The starting design is a 64-residue minibinder against gamma-glutamylcyclotransferase from Winkia. It rests on the target mainly through its third helix, helped by the preceding loop and the end of its second helix.

Target sequence: METTYRPFFVYGTLRPGETNNEAILGSHVEETAPAILHGYRLLLTPSYPMAVPTKDQGSQILGEIIYVARENFESILEDMDELEGYWGEGSSENLYTRVIARPALANGPRAGKEVETYLYVATQNALEQNASYTCPSSTGDWTKREQDFSE

Starting design: NKNKKIKILLKIFLKMVENKKSKGEKKRILKIAEELLDRYRNKEIIPPHPVLSLIDKLIYEAKQ

A model of the two together, with the target as the first chain:
Amino acid sequence: METTYRPFFVYGTLRPGETNNEAILGSHVEETAPAILHGYRLLLTPSYPMAVPTKDQGSQILGEIIYVARENFESILEDMDELEGYWGEGSSENLYTRVIARPALANGPRAGKEVETYLYVATQNALEQNASYTCPSSTGDWTKREQDFSE
Amino acid sequence: NKNKKIKILLKIFLKMVENKKSKGEKKRILKIAEELLDRYRNKEIIPPHPVLSLIDKLIYEAKQ
């Protein structure tokens, strides 16, 4: 598989202000841009979210596009794969798989422009095995997850 | 590595809980899993998502 440089769309523990942003991305972030990913829905576990494709194009996930320094890209990609539990296409141990997606910039003069990014999507096996304690996000925004767990 | 060791331990605990271990054993396992989750929330540890997934599952199953 080619390791073509692309930014990352992040929607959970890697978002700015979240624990893994500093730990994995650190000072290697060159730009962060708010973005919206259509055609996916956000599912919540108590500890992390899952992105899942859906045919409902009105369904969306809010997040950020993260541009990392090119000299650090290969190292960061390896760290991201390890964090997400991606071990290669077809691995039965994958929690997430890495795909290419086109989230749209959320604001600024380029609002609505699509950017080709890497995205980590939950595997079907992960969804099935975690179904009993997973709930849909009402907002598509991981930072507002507490309203979905307040019961 | 440390995350690999924690993952193995959590899988063992999950098997013990799934194999109908006593209520007392489940309670001890639940306490351990909840302490790990608290350490994550306090940023004392930073486990990868596969480890967090096992912690979440273990808490759920231990409460059944």

All structures and changes in binding described here come from computation, not experiment.

At the start of the third helix, binder His49 hydrogen-bonds to target Thr13 and Glu84, while binder Pro50 lies against target Glu84, Gly85 and Leu95. Binder Leu52 and Ser53 meet target Tyr48, and binder Asp56 hydrogen-bonds to target Thr45 and Ser47. Farther along, binder Lys57 and Tyr60 lean on target Tyr133. Each design below mutates the running best and is compared with it.

With valine in place of Pro47 and asparagine in place of Asp56, the binder's predicted affinity rises. In the loop, Val47 grazes target Asn20 and Leu83, where proline had no steady contact. Asn56 sheds aspartate's charge and its bond to the target Ser47 backbone, but still hydrogen-bonds to target Thr45 and Ser47. Binder Tyr40 and Arg41 gain hydrogen bonds to target Asn20 and the Pro46 backbone, respectively. Neither mutation can be credited alone, and both carry forward as the running best.

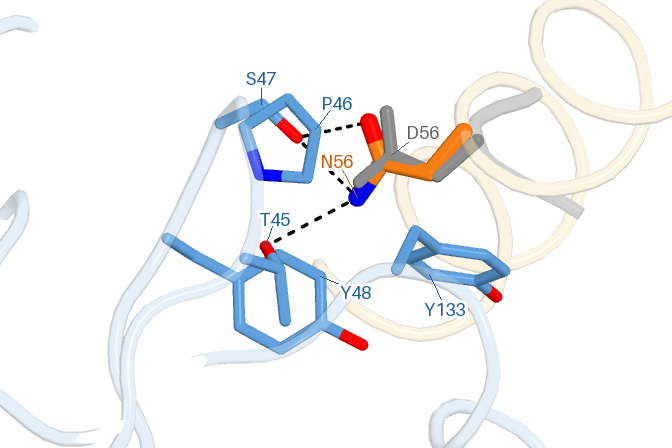
Asparagine in place of Asp56 near target Thr45, Ser47 and Tyr133, with the old side chain gray, the new one orange and target residues blue. In every panel, a dashed line is a polar contact in that particular model; a bond that most other predictions lack is treated as absent in the text.

The effect on affinity of phenylalanine in place of Tyr40 is expected to be negligible. Without its hydroxyl, this second-helix residue loses the hydrogen bond to target Asn20, but it adds packing on target Thr13 and a backbone bond to target Thr19. These changes may offset each other. Tyr40 stays.

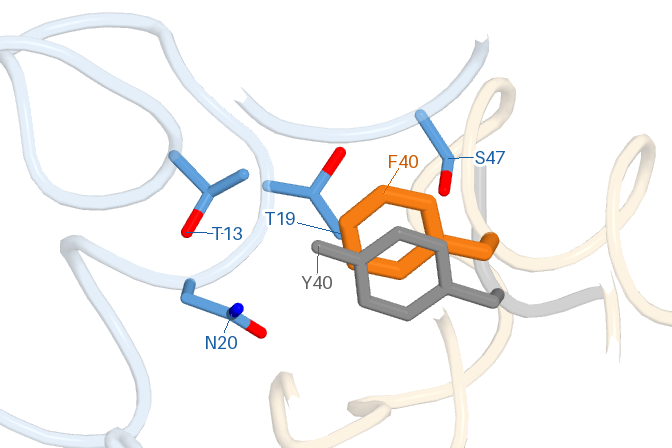
Phenylalanine in place of Tyr40, with target Thr13, Thr19 and Asn20.

If lysine is put in place of His49, binding is predicted to be poorer. Lysine forms a salt bridge with target Glu84 and keeps the backbone bond to target Leu83, but loses both hydrogen bonding and packing with target Thr13. Histidine's ring, which bridges Thr13 and Glu84, seems to suit the site better than a flexible charged chain, and it is kept.

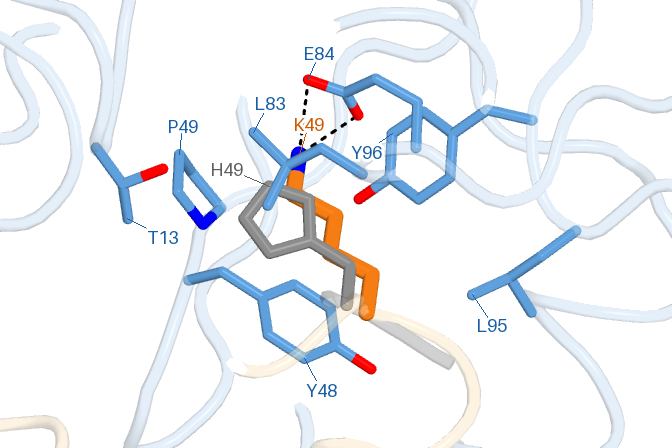
Lysine in place of His49, with target Thr13, Tyr48, Glu84 and Tyr96.

For valine in place of Ile46, the predicted outcome is about the same affinity. Both branched side chains reach from the loop to target Ala23, so isoleucine's extra carbon appears to add little. The running best is unchanged.

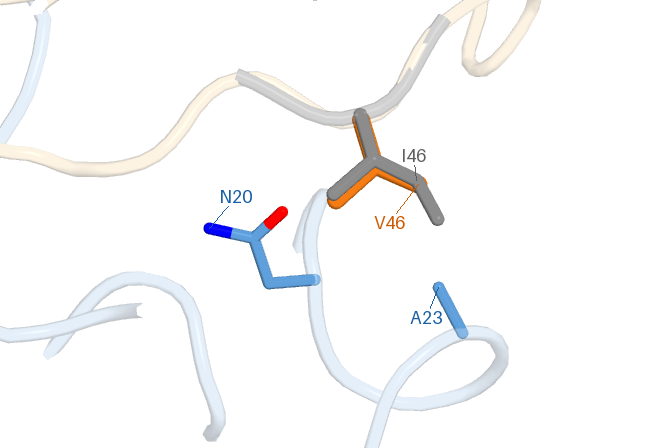
Valine in place of Ile46, with target Asn20 and Ala23.

With alanine in place of Asn56, predicted affinity falls sharply, and the binder can no longer be placed reliably on the target. Asparagine hydrogen-bonds to target Thr45 and Ser47 while resting against target Pro46 and Tyr133. A methyl group cannot make those bonds, which probably explains the loss. Asn56 stays.

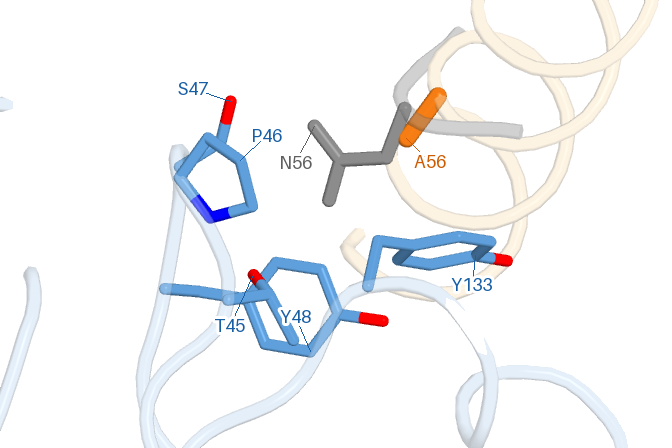
Alanine in place of Asn56, with target Thr45, Pro46, Ser47 and Tyr133.

The expected effect of tyrosine in place of Leu52 is strongly detrimental to affinity. Leucine sits against target Ser47 and Tyr48, whereas the mutant has no dependable bound arrangement. A rigid aromatic ring may fit poorly in that space, and the mutation is dropped.

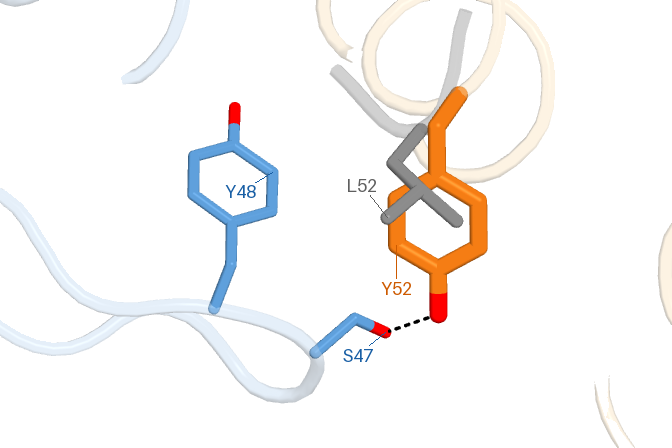
Tyrosine in place of Leu52, with target Ser47 and Tyr48.

If the binder takes phenylalanine in place of Leu52 and methionine in place of Lys63, modelled binding is far poorer. Again no convincing complex emerges. Lys63, near the end of the third helix, has no lasting target contact, so suspicion falls on position 52, though the pair does not isolate it. Neither is kept.

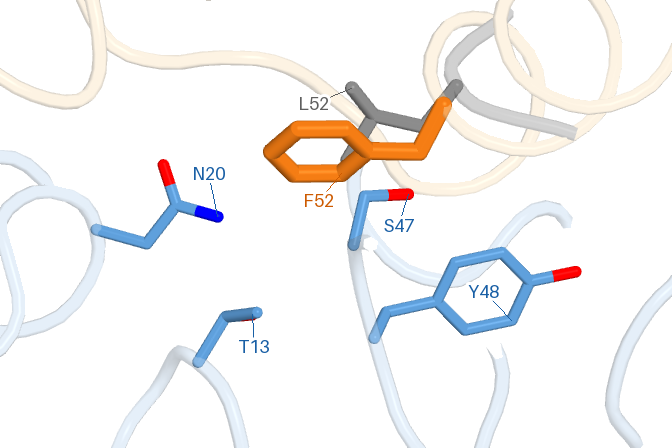
Phenylalanine in place of Leu52, with target Ser47 and Tyr48.

Another design has leucine in place of Val47 and lysine in place of Pro50. The predicted outcome is a loss of affinity. Leu47 only brushes target Leu83. Lys50 gives up proline's packing on target Glu84 and Gly85 and scarcely reaches target Leu95, while binder Ser53 loses its hydrogen bond to target Tyr48. The lost proline contacts are a plausible cause, and both mutations are set aside.

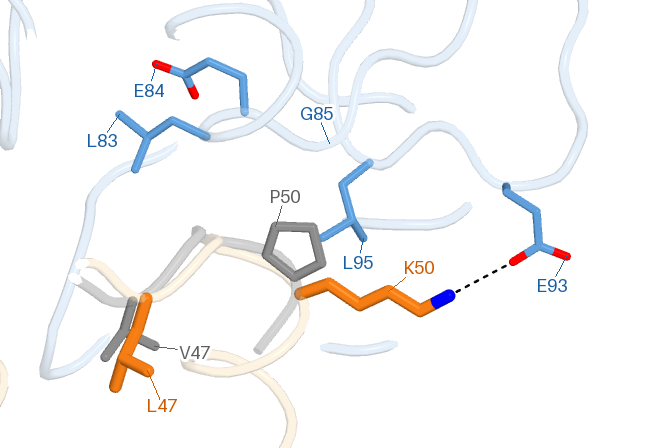
Lysine in place of Pro50 and leucine in place of Val47, with target Leu83, Glu84, Gly85 and Leu95.

With phenylalanine in place of Leu52 and glutamate in place of Lys63, computed affinity drops steeply. The binder's position on the target is again uncertain. The result is the same with a neutral or an acidic replacement at 63, which points to the shared phenylalanine disrupting the fit against target Ser47 and Tyr48. The running best stands.

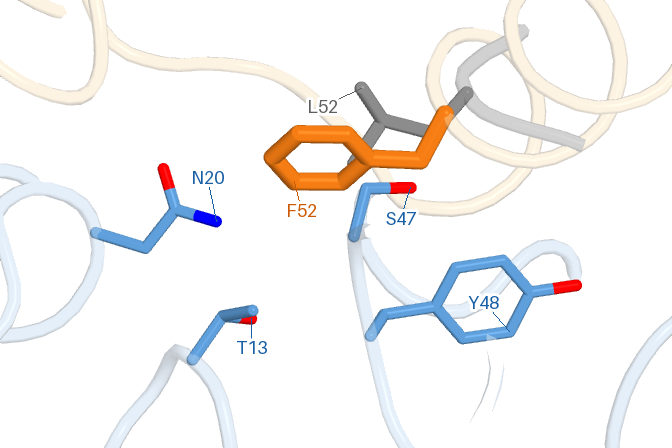
Phenylalanine in place of Leu52, with target Thr13, Asn20, Ser47 and Tyr48.

The predicted effect on affinity of threonine in place of Pro48 is beneficial. Proline touches only target Leu83, while threonine also reaches its helical neighbour Glu82. The wider contact may help, as may a loop backbone freed from proline's ring. This design becomes the running best.

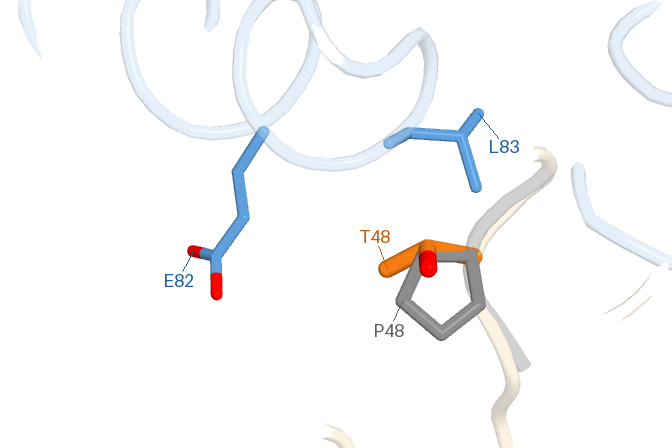
Threonine in place of Pro48, with target Glu82 and Leu83.

If lysine goes in place of His49 on this new background, binding is likely to be poorer. The salt bridge to target Glu84 returns, and contact with target Thr13 again disappears. Binder Leu52, Ser53 and Asn56 also lose contacts, suggesting that histidine helps seat the whole helix. His49 stays.

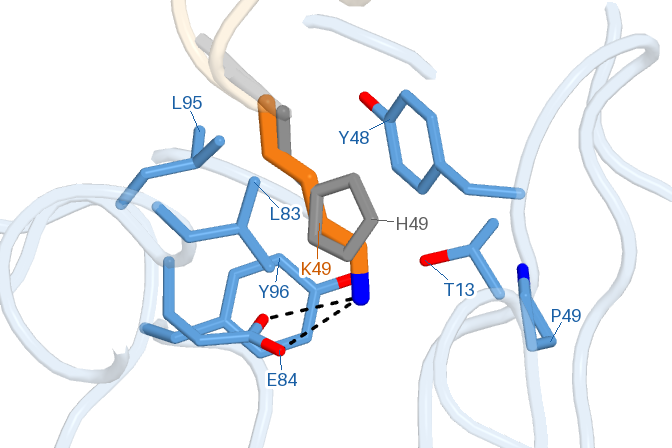
Lysine in place of His49, with target Thr13, Leu83, Glu84 and Tyr96.

For phenylalanine in place of Ser53, the prediction is little change in affinity. Serine's hydrogen bonds to target Tyr48 and Asn130 give way to ring packing on target Tyr48, Leu95, Gln129 and Asn130. There seems to be room here, with added packing roughly repaying the lost bonds. The mutation is not adopted.

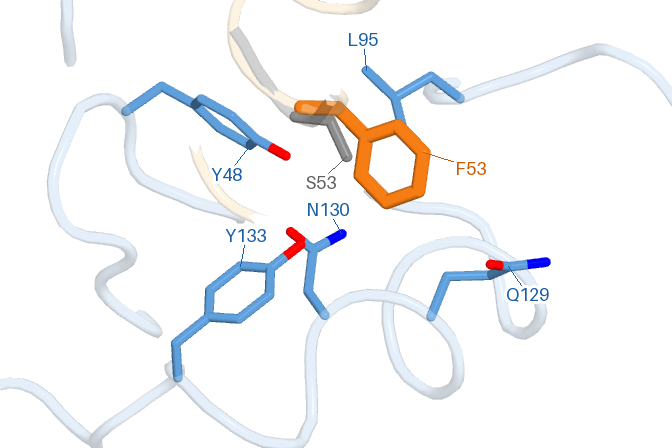
Phenylalanine in place of Ser53, with target Tyr48, Leu95, Gln129 and Asn130.

With phenylalanine in place of Tyr60, predicted affinity stays about where it was. Either ring lies against target Ser132 and Tyr133, so the hydroxyl looks dispensable. The running best keeps its tyrosine.

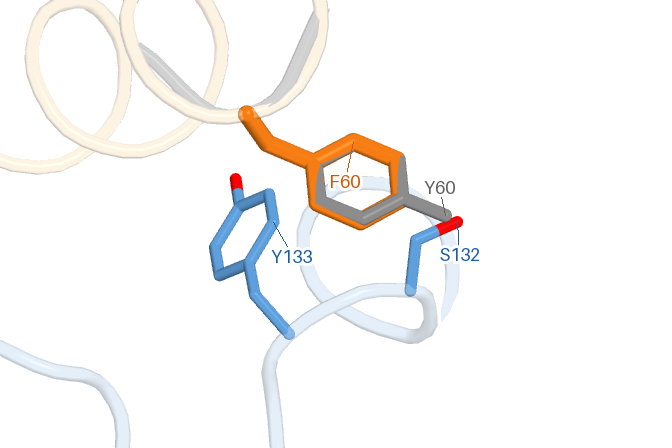
Phenylalanine in place of Tyr60, with target Ser132 and Tyr133.

The combined effect of arginine in place of Lys43 and lysine in place of Pro50 is expected to be detrimental to affinity. In the loop, Arg43 retains contact with target Thr19 and adds a hydrogen bond to the target Gly17 backbone. Lys50 again loses target Glu84 and Gly85, and the bond from binder Ser53 to target Tyr48 goes too. The repeated pattern implicates the loss of proline, whose compact ring suits the start of a helix. Neither mutation carries forward.

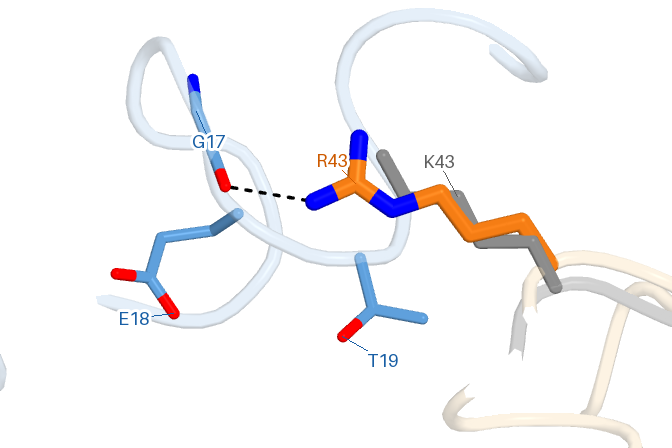
Arginine in place of Lys43, with target Gly17, Glu18 and Thr19.

If threonine is put in place of Ser53, binding is predicted to be much better. Threonine keeps the hydrogen bond to target Tyr48 and packs against target Gln129. Its bond to target Asn130 is gone, but binder Asn56 now makes one. Threonine may succeed by combining a hydroxyl, which phenylalanine lacks, with a little more bulk than serine. This is the new running best.

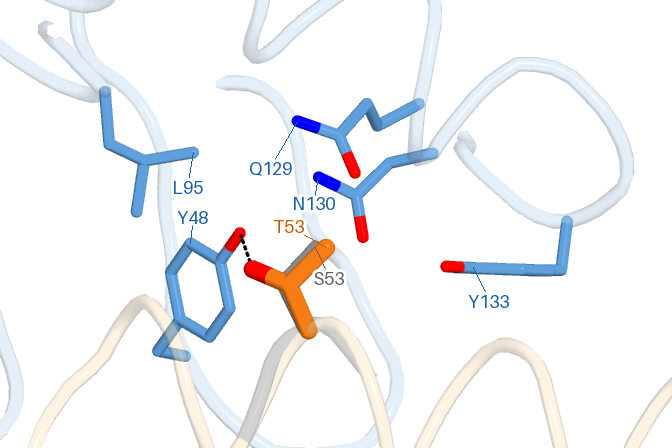
Threonine in place of Ser53, with target Tyr48, Gln129 and Asn130.

For histidine in place of Arg41, the predicted outcome is essentially unchanged affinity. Arginine reaches from the second helix to hydrogen-bond with the target Pro46 backbone, whereas the shorter histidine just skims target Thr19. That bond apparently contributes little. Arg41 is retained.

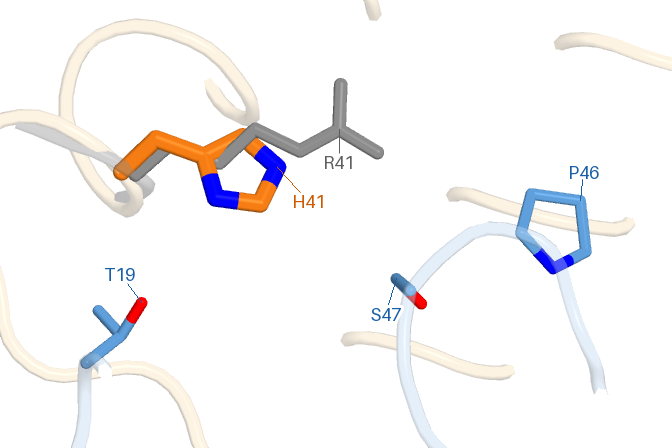
Histidine in place of Arg41, with target Thr19, Pro46 and Ser47.

With valine in place of Leu52 and proline in place of Lys57, predicted affinity falls a long way, and no trustworthy bound structure results. Valine may be too short to match leucine's fit against target Ser47 and Tyr48. Proline cannot supply lysine's hydrogen bond to target Gln129 and could kink the helix. Either might be responsible, and both are discarded.

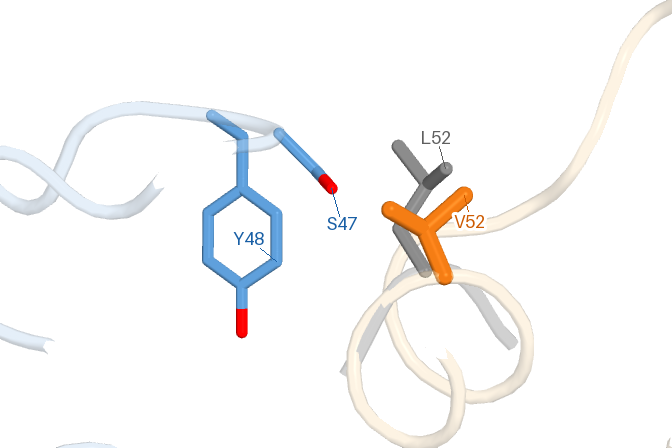
Valine in place of Leu52, with target Ser47 and Tyr48.

The modelled effect on affinity of asparagine in place of His49 and methionine in place of Lys57 is severely detrimental. Asn49 still hydrogen-bonds to target Glu84 but, like lysine there, misses target Thr13. Met57 stays against target Tyr133 but cannot bond to target Gln129. Each removes a polar link, so the blame cannot be apportioned. The running best stands.

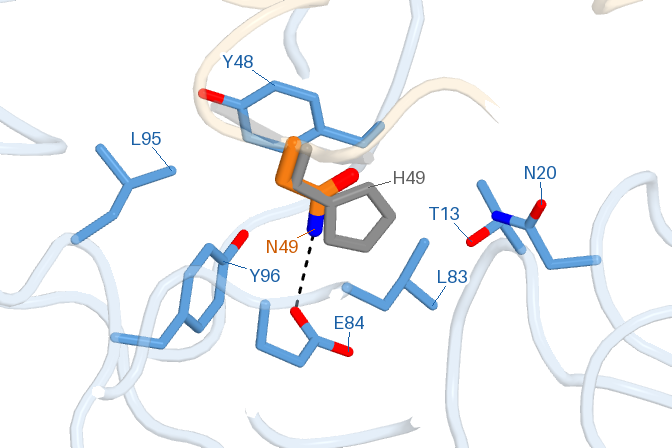
Asparagine in place of His49, with target Thr13, Tyr48 and Glu84.

If histidine is put in place of Asn56, binding is expected to be poorer. The ring hydrogen-bonds to target Ser47 and remains against target Pro46 and Tyr133, but the bonds to target Thr45 and Asn130 vanish. The smaller amide seems better shaped to link these polar groups, so Asn56 stays.

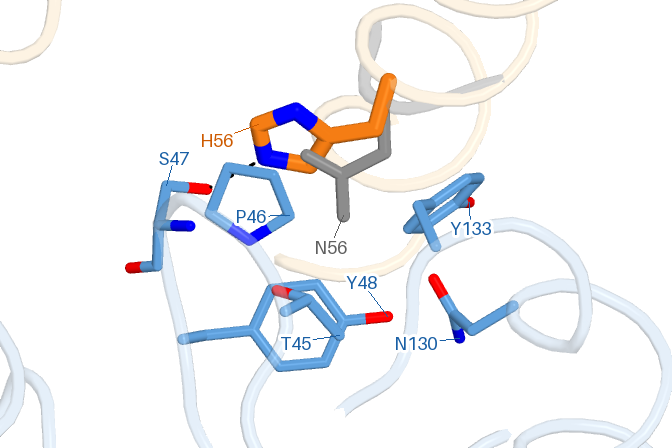
Histidine in place of Asn56, with target Thr45, Ser47, Asn130 and Tyr133.

The best design overall carries Val47, Thr48, Thr53 and Asn56. It is predicted to bind far better than the starting design, with a confidently modelled interface.

Final design: NKNKKIKILLKIFLKMVENKKSKGEKKRILKIAEELLDRYRNKEIIVTHPVLTLINKLIYEAKQ

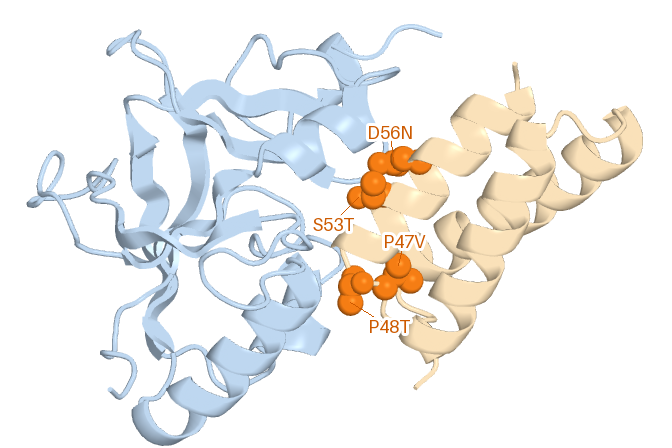
The final complex, with the target pale blue, the binder pale orange and side chains that differ from the start as orange spheres.

Against this target, the predictions favor a closely fitted third helix with well-placed, uncharged polar groups. On the binder, they favor histidine at 49 to bridge target Thr13 and Glu84, proline at 50 against target Gly85 and Leu95, and leucine at 52 against target Ser47 and Tyr48. Threonine is preferred at 53, bonding to target Tyr48, and asparagine at 56, linking target Thr45, Ser47 and Asn130. In the binder's loop, threonine at 48 improves on proline, while valine at 47 and lysine at 57 in the helix are supported only by paired mutations.

The binder's edges look more forgiving: either aromatic ring tried serves at 40 and 60, valine serves at 46 and histidine at 41. The predictions argue against lysine at 49 despite its salt bridge, lysine at 50, aromatic rings at 52, and alanine or histidine at 56.